Interviewer: A histidine sits on a helix at this site of the target, RuvC, a crossover junction endodeoxyribonuclease from Alphaproteobacteria. Its ring can both stack and hydrogen-bond. What suits the surface around it?

The target is: MLVLGLDPGLNNTGWGLIRVSGSALSHVDNGVIKISNKNTLPERLSLIYQSLLKIVESYSPNSAAVEEVFLNKNPNSTLKLGQARGISLLVPANYGIPVSEYSSTKIKKSLVGKGHAEKEQVRVMVKHLLPGCIINGYDAADALAVAICHSHYSTSATNLSINLKANK

The starting minibinder is: QEFDFARLVANEEAFRRFARRKVRAKYRDRGAPVSEAEPYVDFYIENPEIFLHFYRAYLAQRRARRAARRRRQ

This is the structural model for those sequences.
């Protein structure tokens, strides 16, 4: 099962692919979609769209996971981030790929066991949980963290379904 | 059978040996260079609660594998 993790960003959108086989995780690929601020917002959204389209068509992921946006002090930059994030939801959805969303707190808790962890601690755990992978930047590491988080919740949901059936 | 994490962490040398063994096993299983494991051992010594989170997940995976094998046999 292939899981696509996405870390939407105004200038950089991180992406990461992992294979999940039972409880085993393996790295497939990762990268960063770099978006020049020289381009207009519609042009930047189109570039994100086209790049994500190529990734989804190349790998055919079975599910996608996207980090939730947290509001900051700058309403204009929050709005633009939300628009860019919308593309990250839209592209997998157009291919019938299930999309899940995870808060920064939930991702941190899943990777390092606490919700108030530093991003660097999460990135260390990504490298540890995917040994031998070459990660192409901080945004790609963050996207892999989203994918790993999703794999943990998918396994838990399966176990819960089994337990409910047994207790019937 | 229950892992006594508090006792393990109280002895840094024992904890370091235990953590090193587990991290190196992960690297071997994935075909990654085991020589690259040491920074993660140091990371766990500095962050024992993160190691506990990692190790609890590892134990849960092993329990699931054992259960699946018993059903096949």
């Amino acid at each position: 099962m292939l899981v696509l993790g996405l870390d939407p960003g105004l200038n950089n959108t991180g992406w990461g692919l992992i294979r999940v086989s039972g409880s085993a995780l393996s790295h497939v690929d990762n990268g960063v979609i770099k978006i020049s601020n020289k381009n207009t917002l519609p042009e930047r959204l189109s570039l994100i769209y086209q790049s994500l389209l190529k990734i989804v068509e190349s790998y055919s992921p079975n599910s996608a996971a996207v980090e939730e946006v947290f509001l900051n002090k700058n309403p204009n930059s929050t709005l633009k981030l939300g628009q860019a994030r919308g593309i990250s939801l839209l592209v997998p959805a157009n291919y019938g790929i299930p999309v899940s969303e995870y808060s920064s707190t939930k991702i941190k808790k899943s990777l390092v066991g606490k919700g108030h962890a530093e991003k660097e601690q999460v990135r260390v755990m990504v490298k540890h949980l995917l040994p031998g992978c070459i990660i192409n930047g901080y945004d790609a590491a963050d996207a892999l963290a989203v994918a790993i988080c999703h794999s943990h919740y998918s396994t838990s949901a399966t176990n819960l379904s089994i337990n409910l059936k047994a207790n019937k | 059978q229950e892992f006594d994490f508090a006792r393990l962490v109280a002895n840094e040398e024992a904890f370091r040996r235990f953590a090193r063994r587990k991290v190196r096993a992960k690297y071997r299983d994935r075909g990654a260079p085991v020589s690259e494991a040491e920074p993660y051992v140091d990371f766990y010594i500095e962050n024992p609660e993160i190691f506990l989170h990692f190790y609890r997940a590892y134990l849960a995976q092993r329990r699931a594998r054992r259960a699946a094998r018993r059903r096949r046999q």

Designer: Every structure and binding outcome here is a computer prediction, not a measurement.

Interviewer: Would A6E, R30K, A57L and A64E together be expected to raise or lower binding?

Designer: Raise it, most likely, so this mutant becomes the parent sequence, the best so far. The start has no reliable placement. Now binder Lys30 hydrogen-bonds to the target's Leu25 backbone and rests on Pro131, while binder Leu57 and Glu64 meet target His152 and Ser23. Glu6 makes no lasting contact. No single edit can take the credit.

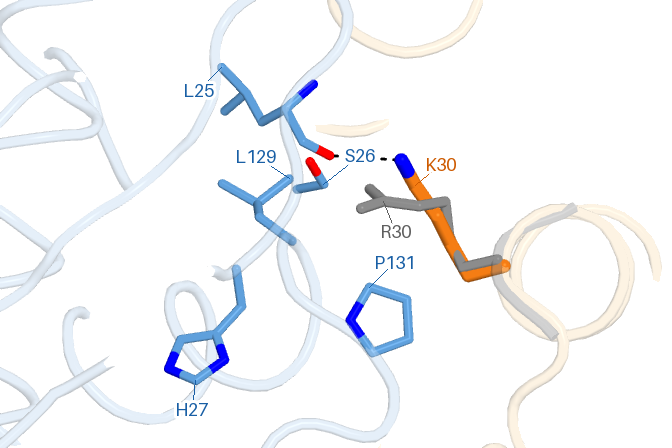
R30K near target Leu25 and Pro131, with the old side chain gray, the new one orange and target residues blue. Throughout, dashed lines are the polar contacts of just the one model drawn; some don't hold up in repeat predictions, and the text doesn't count them.

Interviewer: Are F43Y and E64D tolerated?

Designer: No, predicted affinity drops sharply, and the binder finds no settled position. Its Phe43, in helix 3, lies against target Gln121, Val124 and Met125. Adding a hydroxyl there or shortening Glu64 beside target Ser23 could be responsible.

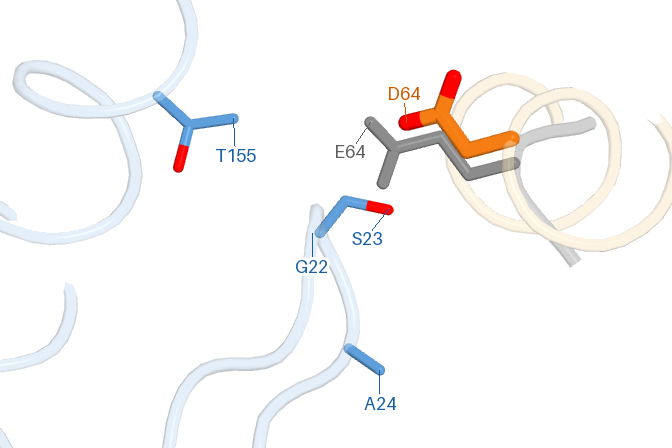
E64D overlaid on the parent's pose, near target Gly22, Ser23 and Ala24.

Interviewer: Can a K30R, Y44F mutant out-bind the parent sequence?

Designer: No, it is predicted to fall short, and its placement is uncertain. Binder Tyr44 touches target Met125 and hydrogen-bonds to His128, a bond phenylalanine cannot make. That may matter, but Lys30 changes too.

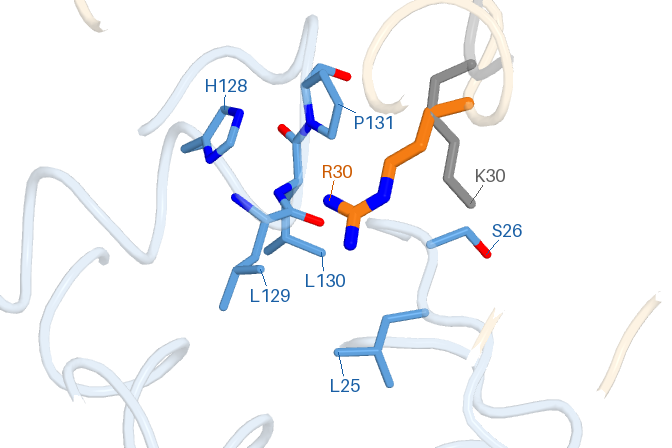
K30R overlaid on the parent's pose, near target Leu25 and Pro131.

Interviewer: Do F43N, Y44I, N47T and F54K undermine the parent sequence?

Designer: Yes, severely in the prediction, leaving no dependable pose. The binder gives up three rings that cover target Val124, Met125 and His128, plus the loop asparagine that hydrogen-bonds to Gln121. Lost hydrophobic cover is a plausible cause.

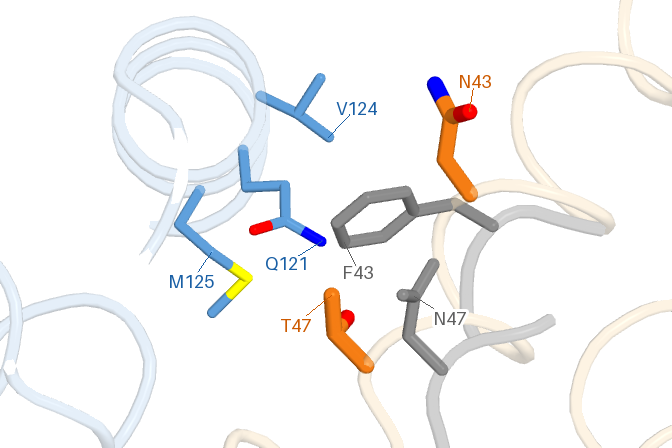
F43N and N47T overlaid on the parent's pose, near target Gln121, Val124 and Met125.

Interviewer: Which way would V23I, Y40R, F43Y and L57M move predicted binding?

Designer: Far down, most likely, with no clear docking. Binder Val23 and Tyr40 both touch target His128, and Tyr40 also meets Val124 and Lys127. Arginine might repel that lysine, but the edits at 23, 43 and 57 cloud the picture.

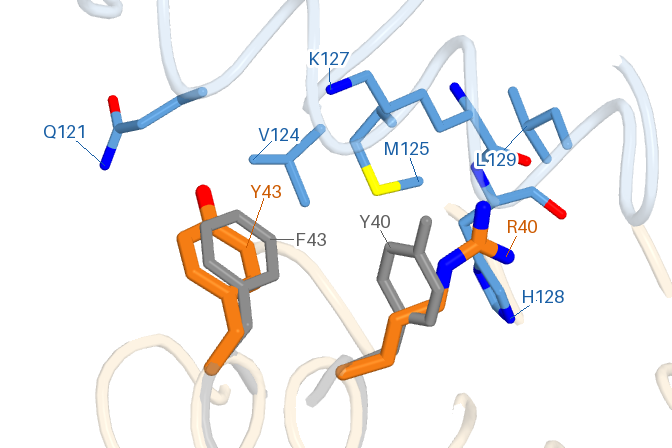
F43Y and Y40R overlaid on the parent's pose, near target Val124, Met125, Lys127 and His128.

Interviewer: Is F43Y tolerated alone?

Designer: No, modelled affinity plunges and the pose becomes unreliable. Perhaps the patch at target Gln121, Val124 and Met125 offers the hydroxyl neither room nor a partner. This edit could suffice to explain both earlier mutants containing it, so their other edits remain unjudged.

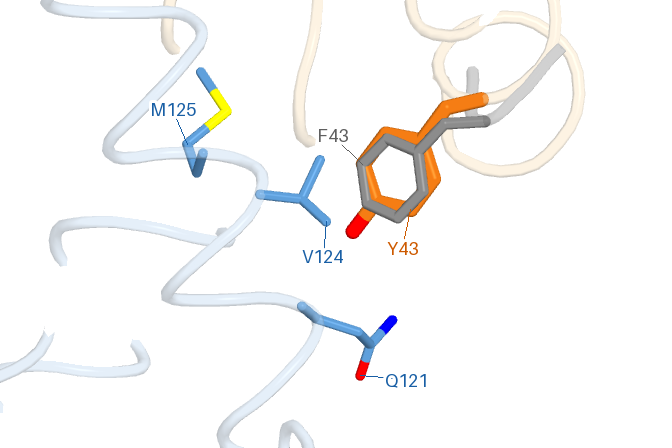
F43Y beside target Gln121, Val124 and Met125.

Interviewer: Can Q61E out-bind the parent sequence?

Designer: Yes, it is predicted to, and it carries forward. Binder Gln61, in helix 4, touches target Ser23 and hydrogen-bonds to its backbone, whereas glutamate leans on Ala24. Those contacts don't explain the gain.

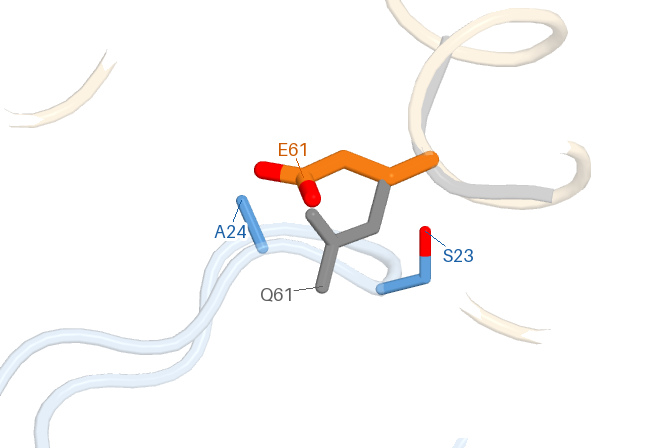
Q61E beside target Ser23 and Ala24.

Interviewer: Does H53E undermine what already works?

Designer: Yes, computed binding falls steeply, with no convincing placement. Binder His53 hydrogen-bonds to the target's Ser110 backbone and lies over Val112 and Gly113. Glutamate lacks the ring and probably cannot donate that bond.

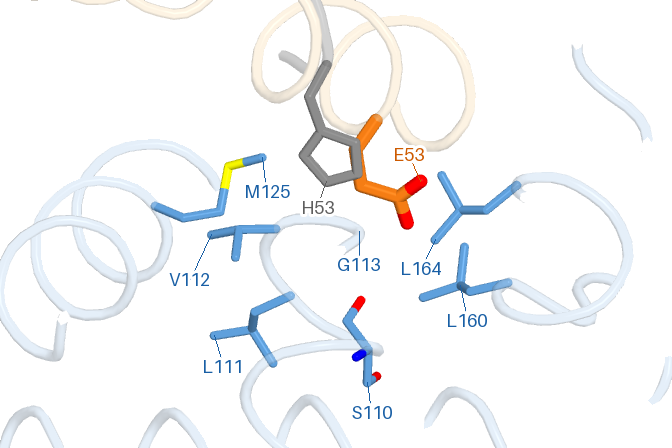
H53E near target Ser110, Val112 and Gly113.

Interviewer: Would F54L be expected to raise or lower binding?

Designer: Lower it greatly, most likely, and the docking becomes doubtful. Binder Phe54 rests against target His128. Leucine is also hydrophobic, so the site seems to need an aromatic ring's size or flat face.

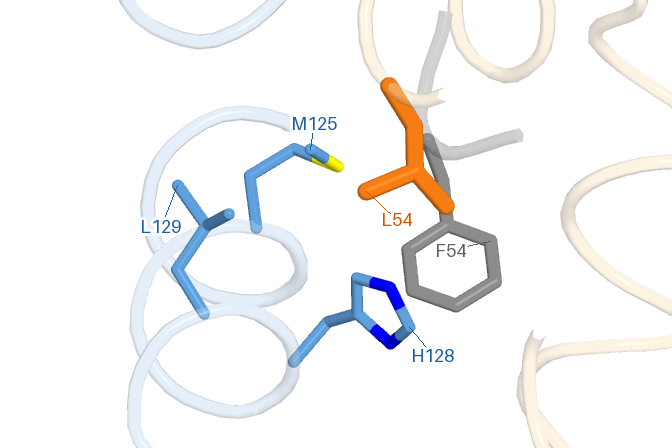
F54L near target Met125, His128 and Leu129.

Interviewer: Is A60V tolerated?

Designer: Yes, and predicted affinity even improves greatly, making this the parent sequence. Binder Ala60 only grazes target Ser23, while valine reaches both Ser23 and Ala157, apparently filling a gap. Binder Lys26, Tyr27 and His53 also gain contacts with target Leu129, His128 and Ile162 respectively, suggesting a closer fit overall.

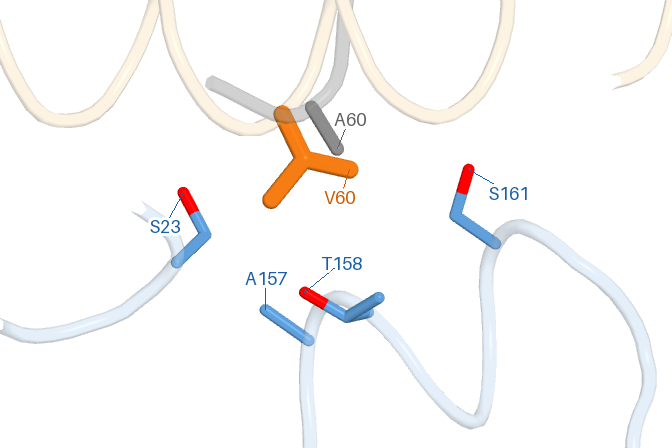
A60V near target Ser23 and Ala157.

Interviewer: Can a V23S, K30Y mutant out-bind that?

Designer: Yes, in the prediction, and both edits stay. In helix 2, binder Tyr30 keeps the backbone bond to target Leu25 and the Pro131 contact, and adds packing against Leu25. Binder Ser23 hardly reaches target His128, which valine touched, while binder Ile50 gains target Lys114. The ring's broader surface may help, but neither edit is isolated.

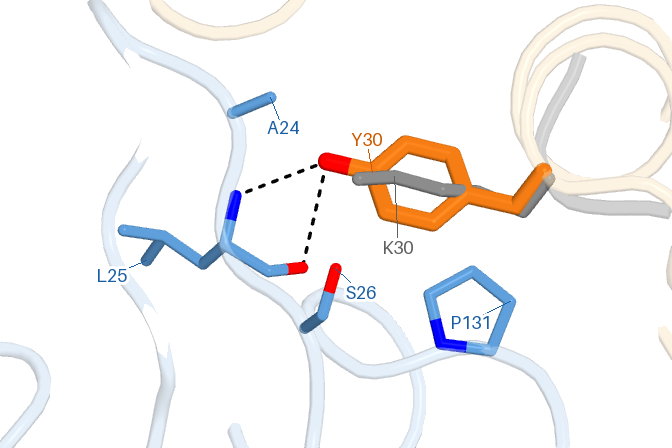
K30Y near target Leu25 and Pro131.

Interviewer: Does A32F undermine the parent sequence?

Designer: Yes, expected binding is far weaker, without a trustworthy pose. Binder Ala32 sits in a loop against target Pro131, probably too snugly to admit a ring.

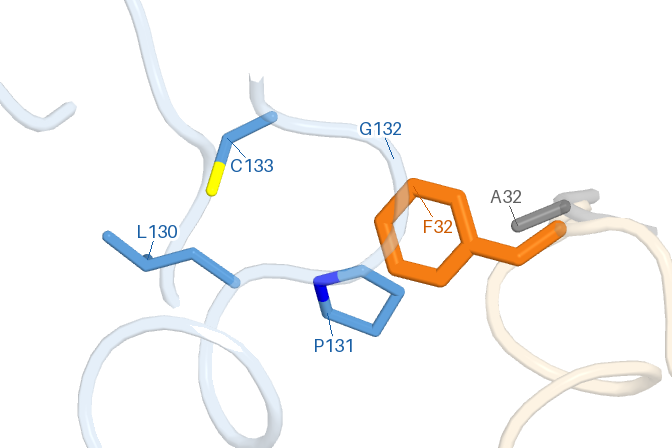
A32F overlaid on the parent's pose, near target Pro131 and Gly132.

Interviewer: Where would E49L, I50V, L57R and E64D take predicted binding?

Designer: Much lower, most likely, with no firm placement. The binder loses Glu49's salt bridge to target Lys114 and trims Ile50, which touches Val112 and Met125. It also puts a charge where Leu57 meets target Leu129, His152 and Ile162, and shortens Glu64, now hydrogen-bonded to target Ser23. Any of these could contribute.

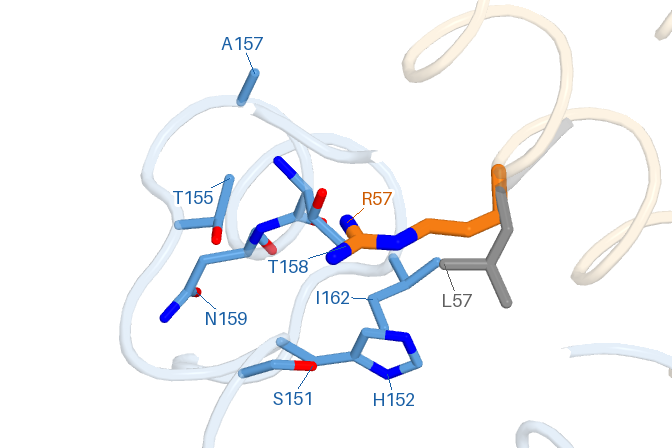
L57R overlaid on the parent's pose, near target His152 and Ile162.

Interviewer: Is E49D tolerated?

Designer: Yes, with predicted affinity about unchanged, so the parent sequence keeps Glu49. Aspartate also forms the salt bridge to target Lys114, suggesting that length matters little here.

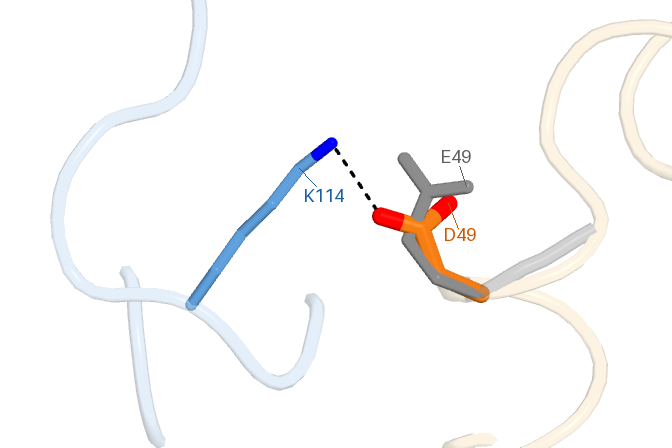
E49D beside target Lys114.

Interviewer: Can a mutant with Y30R, Y40F, F54W and V60A out-bind the parent sequence?

Designer: No, it is modelled to fall short. Binder Phe40 keeps tyrosine's contacts, and Trp54 adds target Met125 and a hydrogen bond to His128. But Arg30 loses the packing on target Leu25, and Ala60 retreats from Ala157. Binder contacts with target Leu129, Ser161 and Ile162 also lapse. Undoing the helpful Val60 is a likely contributor.

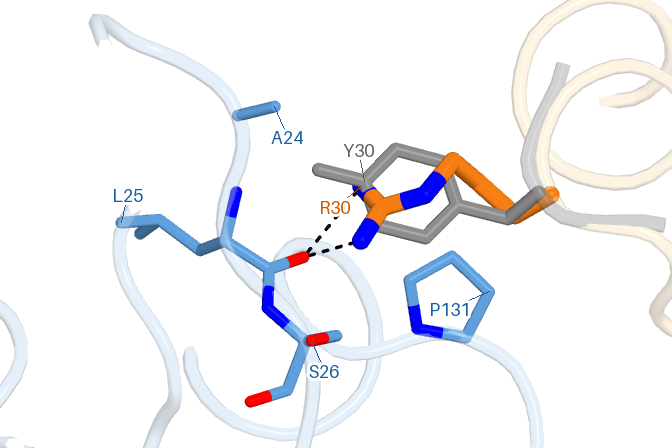
Y30R near target Leu25 and Pro131.

Interviewer: Does A25G undermine anything?

Designer: No, it keeps pace in predicted binding, and is not adopted. Neither residue at this helix 2 position touches the target consistently. Binder Val60's contact with target Ser23 slips, at no evident cost.

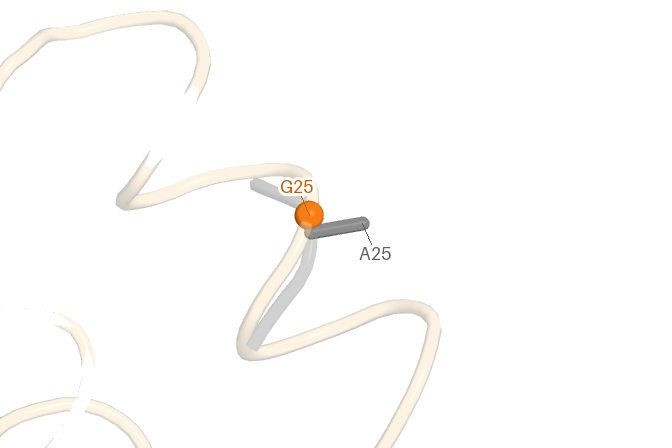
A25G, with no target residue close enough to draw.

Interviewer: Which design is best overall?

Designer: The one carrying A6E, V23S, R30Y, A57L, A60V, Q61E and A64E. It has a confident modelled interface and far better predicted binding than the start.

Its sequence is: QEFDFERLVANEEAFRRFARRKSRAKYRDYGAPVSEAEPYVDFYIENPEIFLHFYRLYLVERRERRAARRRRQ

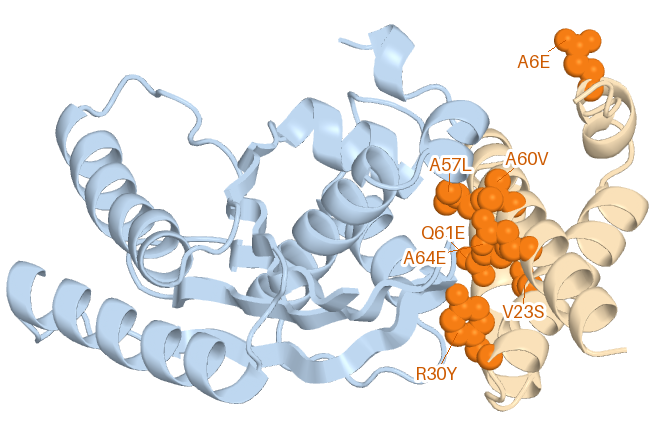
The final complex, with the target pale blue, the binder pale orange and side chains differing from the start as orange spheres.

Interviewer: What does this target want from a binder?

Designer: The predictions favor aromatic rings around the target helix bearing Val124, Met125 and His128: binder Tyr27, Tyr40, Phe43, Tyr44 and Phe54, with Ile50 alongside. They favor His53 against the target's Ser110 backbone, Leu57 near His152, and Val60 between target Ser23 and Ala157. At the edges, they favor binder Tyr30 and a small residue at 32 by target Pro131, either acid at 49 facing Lys114, and glutamates at 61 and 64 by the target's Ser23 loop. They argue most clearly against tyrosine at binder position 43, glutamate at 53, leucine at 54 and a bulky ring at 32.